Designing a minibinder for an Actinomycetes carrier domain

How can a small protein cover a patch of leucine, valine and methionine while also suiting the hydroxyl and acidic groups around it? This site on a carrier domain-containing protein from Actinomycetes poses that problem. A 94-residue minibinder meets the largely helical surface with its first two helices.

Target sequence: MQSETQSMIENVARKNLARVLESDVAPGDLDLDTDLAGDYGLTSLNKVVFLMSACDEAGVSLASFTEPDVAGMTTLREVTEALTRHAGEVA

Starting binder: SMEIKRKVRKHLLLWSEFPQIKAPDAFAYSLFFLLAGEKVPLDEVIEELKKVYEGAEEAIEEVKGVSEEKYKKALELRKVVKELIELLKKEAAN

All structures and outcomes here are computed rather than measured, with each effect drawn from a comparison of predicted interfaces. Each trial makes one substitution in the binder and is judged against the working design, the best version so far.

Problem: What does R9H, in the binder's first helix, do?

Solution: It is predicted to be neutral, so R9 stays. Arginine lies against target M52 and forms a salt bridge with target D56. Histidine keeps the packing and offers the aspartate a hydrogen bond, which appears to be an adequate exchange.

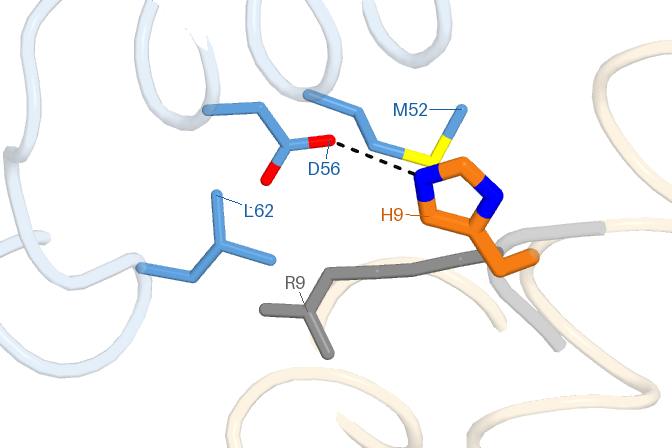
R9H beside target M52, D56 and L62, with the old side chain gray, the new one orange and target residues blue. Each close-up shows one of several predicted models, with close polar atoms joined by dashes; the text counts only contacts that most of the models share.

Problem: How does F33G, which removes a ring from the second helix, fare?

Solution: The variant is predicted to bind more tightly and becomes the working design. Phenylalanine covers target T66, E67 and V70, whereas glycine only grazes E67. Binder F32 loses target L51, but binder Y29 gains target A71, so removing the ring may let its neighbors settle more favorably.

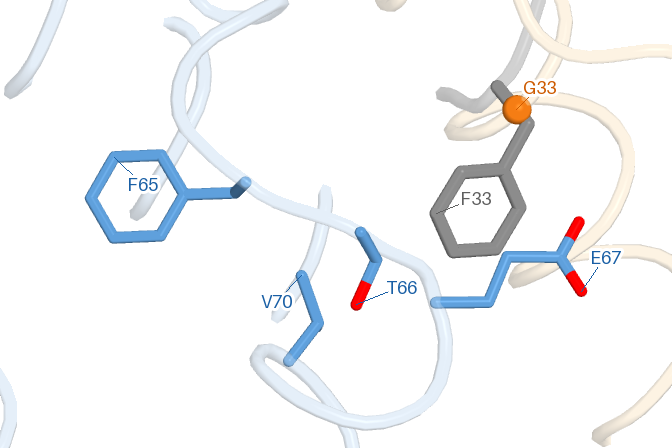
F33G near target T66, E67 and V70.

Problem: What follows when R9W puts a large aromatic group in the first helix?

Solution: Binding is predicted to be worse. Tryptophan touches target M52 and D56, but the salt bridge is gone, and packing alone apparently cannot replace it.

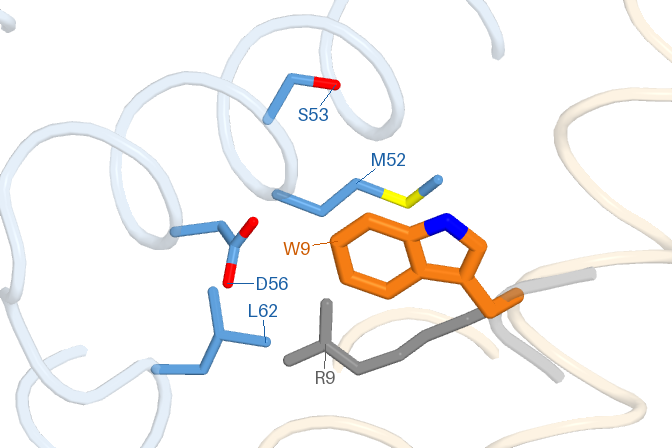
R9W with target M52, S53 and D56.

Problem: How does A28W, in the second helix, affect binding?

Solution: It is predicted to be deleterious. Alanine rests against target S44. Tryptophan also reaches target L45, and binder Y29 gains a hydrogen bond to target S44. These added contacts do not explain the decline.

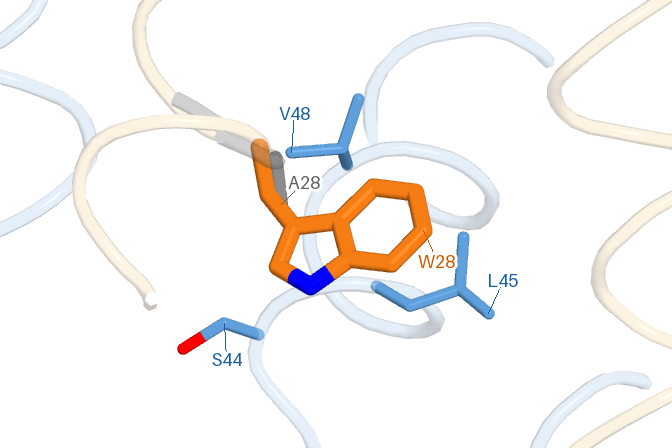
A28W beside target S44, L45 and V48.

Problem: What happens when L12Q makes a first-helix position polar?

Solution: The design is predicted to bind far more weakly. Leucine sits against target V48 and M52, while glutamine keeps only M52. Binder Y29 also loses target V48, though it gains a hydrogen bond to target S44. An amide is probably costly to bury against this nonpolar surface.

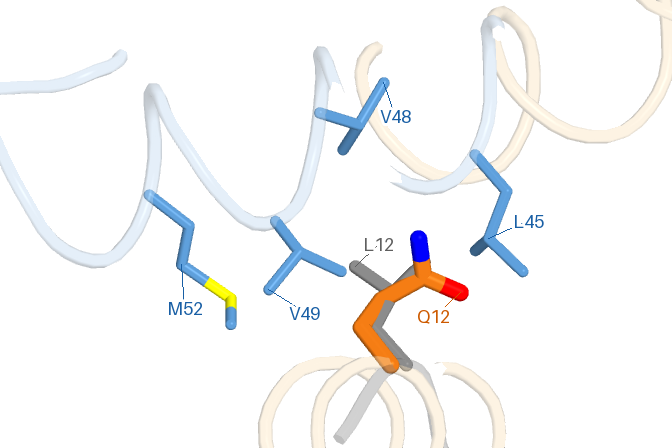
L12Q facing target V48 and M52.

Problem: What comes of placing tyrosine in the second helix with G33Y?

Solution: This variant is predicted to bind worse, so G33 stays. Tyrosine leans on target E67 and binder F32 regains target L51, but binder Y29 loses target A71. Both rings tried here trail glycine, suggesting that bulk hinders the seating of this helix.

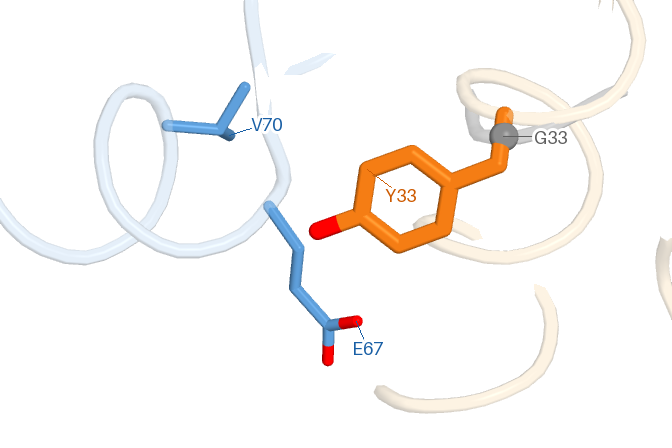
G33Y next to target E67 and V70.

Problem: Does lengthening an acidic side chain in the second helix, with D25E, matter?

Solution: The substitution is predicted to be deleterious. Glutamate still touches target S44 but loses aspartate's hydrogen bond to it, probably because the longer chain misplaces the carboxylate. Binder E17 also comes near target E22, which may add repulsion.

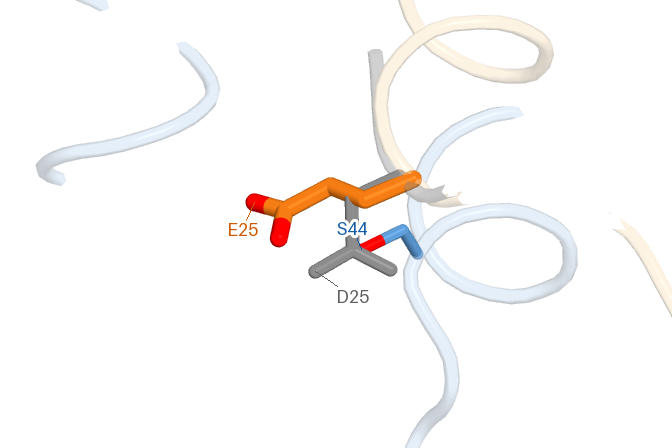
D25E at target S44.

Problem: How does F32I, trading a second-helix ring for a branched chain, compare?

Solution: It is predicted to bind much more weakly. Phenylalanine contacts target V48, L62, F65 and V70. Isoleucine loses F65 and likely leaves this hydrophobic pocket underfilled.

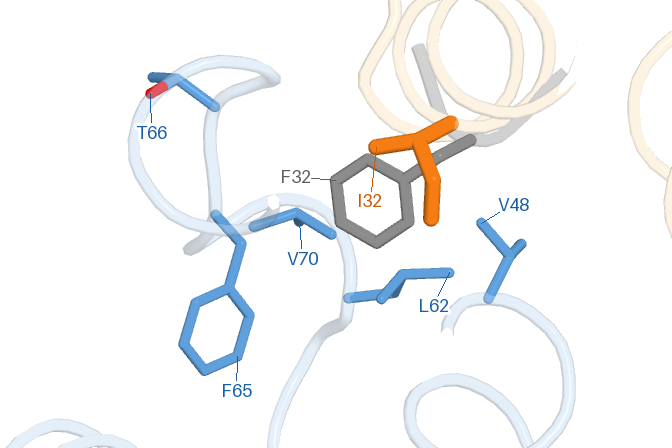
F32I among target V48, L62, F65 and V70.

Problem: What does F32W do at the same position?

Solution: It is predicted to be beneficial and joins G33 in the working design. Tryptophan keeps phenylalanine's partners, adds target L51 and M52, and forms a hydrogen bond to the backbone of target F65. The indole seems to suit the pocket through both its breadth and its NH donor.

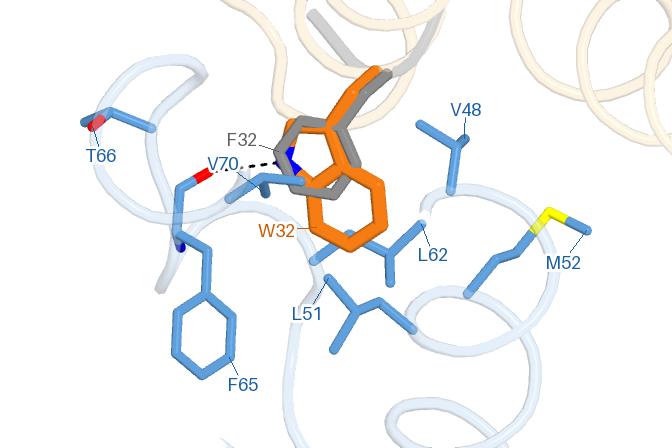
F32W among target V48, L51, M52, L62, F65 and V70.

Problem: What is the effect of A36G, one turn farther along the helix?

Solution: The design is predicted to bind more weakly. Alanine brushes target L62, A63 and F65, and glycine brushes only A63. The lost methyl group and glycine's lower helix propensity could both contribute.

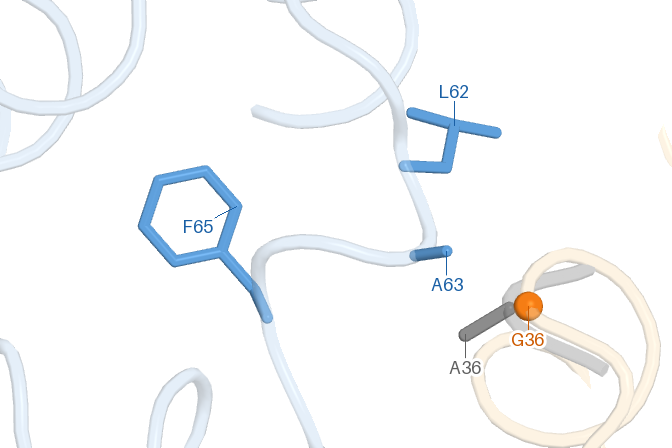
A36G near target L62, A63 and F65.

Problem: How does that position respond to A36V?

Solution: Binding is predicted to be worse, so A36 stays. Valine makes fuller contact with target L62 and A63, which does not account for the result. Its branching near the backbone may crowd the site or strain the helix.

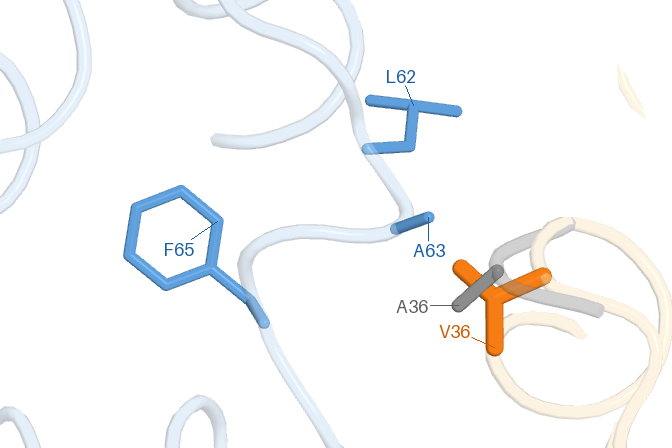
A36V near target L62, A63 and F65.

Problem: What happens when Y29M puts a flexible chain in the second helix?

Solution: The change is predicted to be deleterious. Tyrosine spans target S44, V48, E67, V70 and A71, while methionine retains only V70. A broad ring with a hydroxyl probably matches this mixed polar and nonpolar surface better.

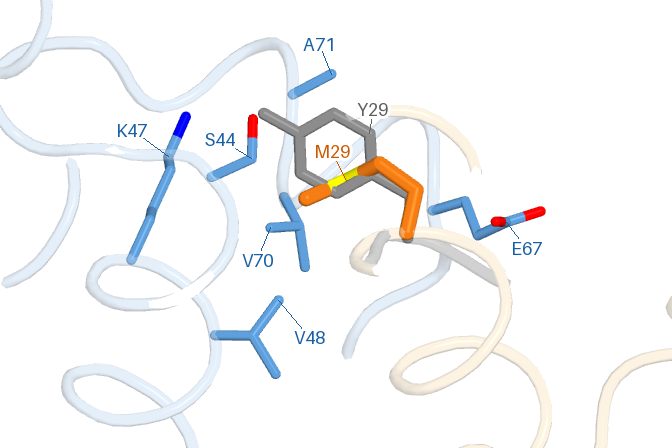
Y29M with target S44, V48, E67, V70 and A71.

Problem: How does L12M, a hydrophobic exchange in the first helix, turn out?

Solution: The variant is predicted to bind worse. Methionine keeps target V48 and M52 and adds V49, but binder Y29 loses its packing against target S44. Taken with the glutamine trial, this suggests that leucine's shape matters as well as its nonpolar character.

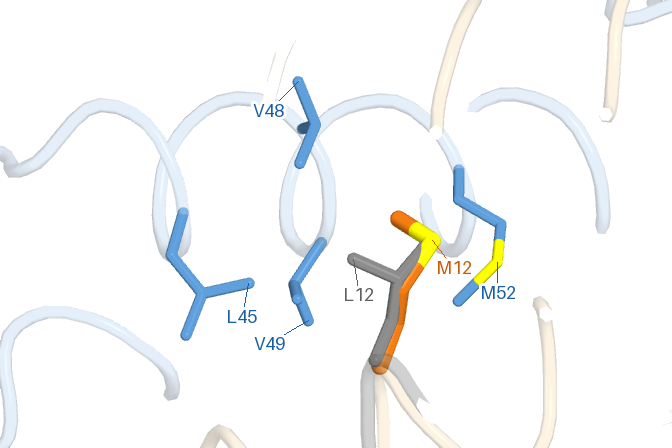
L12M facing target V48, V49 and M52.

Problem: What does W32V do in the second helix?

Solution: The design is predicted to bind far more weakly. Valine reaches only target V48, giving up the rest of the pocket and the hydrogen bond to target F65. Binder L35 also loses target M52, and binder E38 loses its hydrogen bond to the backbone of target E67. As with isoleucine, the side chain appears too small.

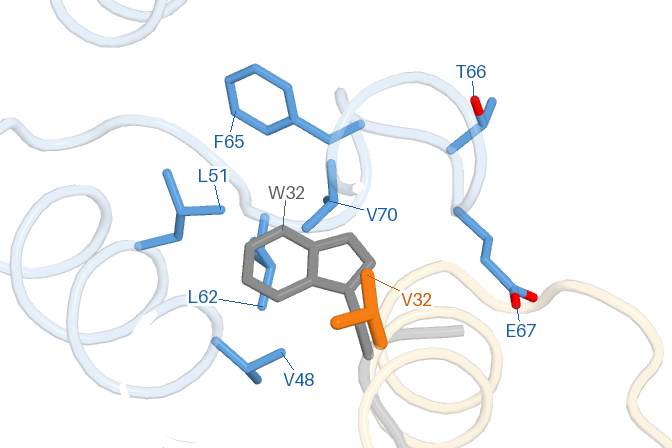
W32V among target V48, L51, L62, F65 and V70.

Problem: How does R9V, a short nonpolar replacement in the first helix, fare?

Solution: It is predicted to be deleterious. Valine preserves contact with target M52 but has no polar group to offer target D56, and the missing salt bridge is the likely cost.

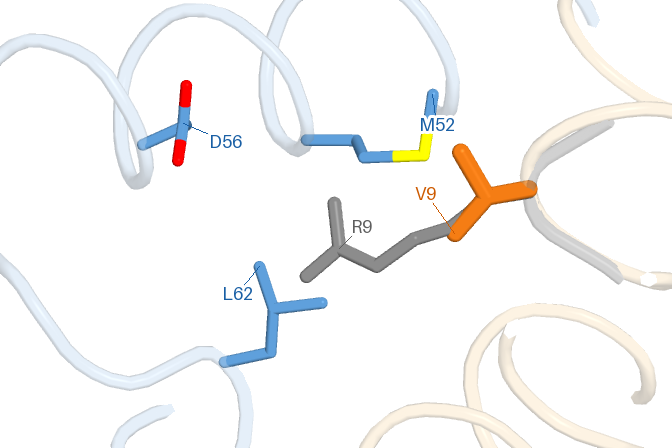
R9V beside target M52, D56 and L62.

Problem: What about a short polar replacement, R9N?

Solution: This variant is predicted to bind worse, and R9 remains. Asparagine touches target M52 but seems too short to bond with target D56. The hydrogen bond from binder E38 to the backbone of target E67 also disappears.

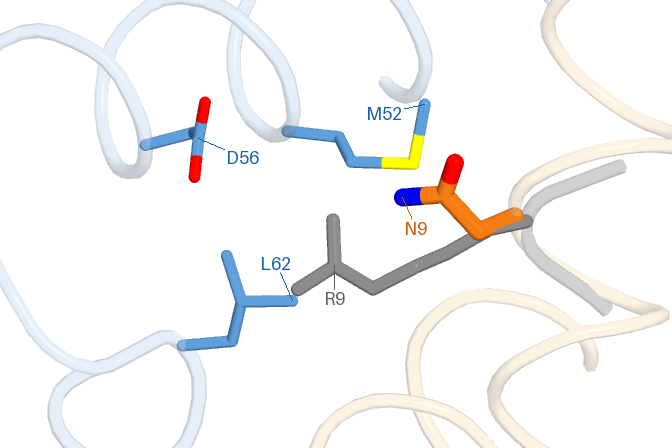
R9N beside target M52, D56 and L62.

Problem: What follows when W15H puts a smaller ring in the first helix?

Solution: The variant is predicted to bind more tightly and becomes the working design. Either ring touches target L45, but with histidine present, binder L12, A23 and A28 also close around that leucine. The smaller ring may give them room to approach.

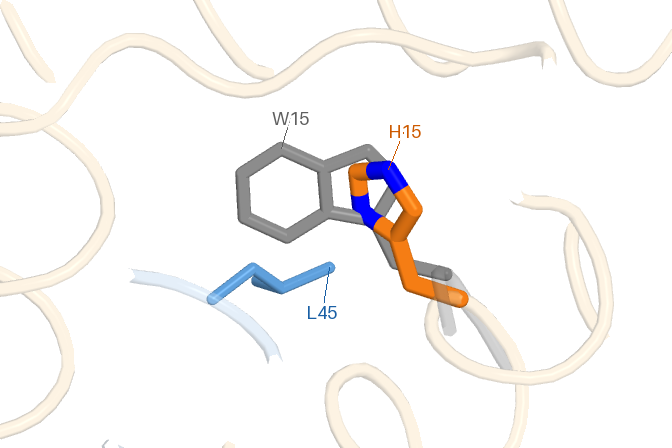
W15H at target L45.

The best design overall carries F33G, F32W and W15H, and is predicted to bind far better than the starting binder.

Final binder: SMEIKRKVRKHLLLHSEFPQIKAPDAFAYSLWGLLAGEKVPLDEVIEELKKVYEGAEEAIEEVKGVSEEKYKKALELRKVVKELIELLKKEAAN

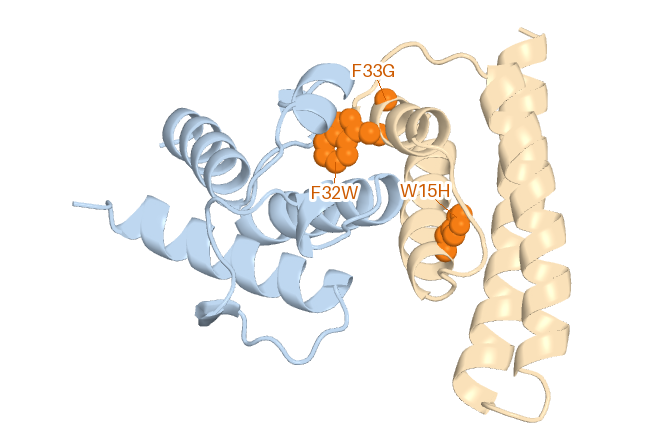
The final complex, with the target pale blue, the binder pale orange and the side chains that differ from the start as orange spheres.

The predictions favor a hydrophobic center carried by binder positions 32 and 12. Tryptophan at 32 fills the pocket lined by target V48, L51, M52, L62, F65 and V70 and bonds to its backbone, while leucine at 12 covers target V48 and M52. Around them, the predictions favor tyrosine at binder 29, aspartate at 25 to hydrogen-bond with target S44, and arginine or histidine at 9 to engage target D56.

Elsewhere on the binder, modest size is preferred: histidine at 15, alanine at 28 and 36, and glycine at 33. The choices predicted to cost most are smaller aliphatic residues at 32 and glutamine at 12. The predictions also argue against large rings at 28 or 33, glycine or valine at 36, and side chains at 9 that leave target D56 without a polar bond.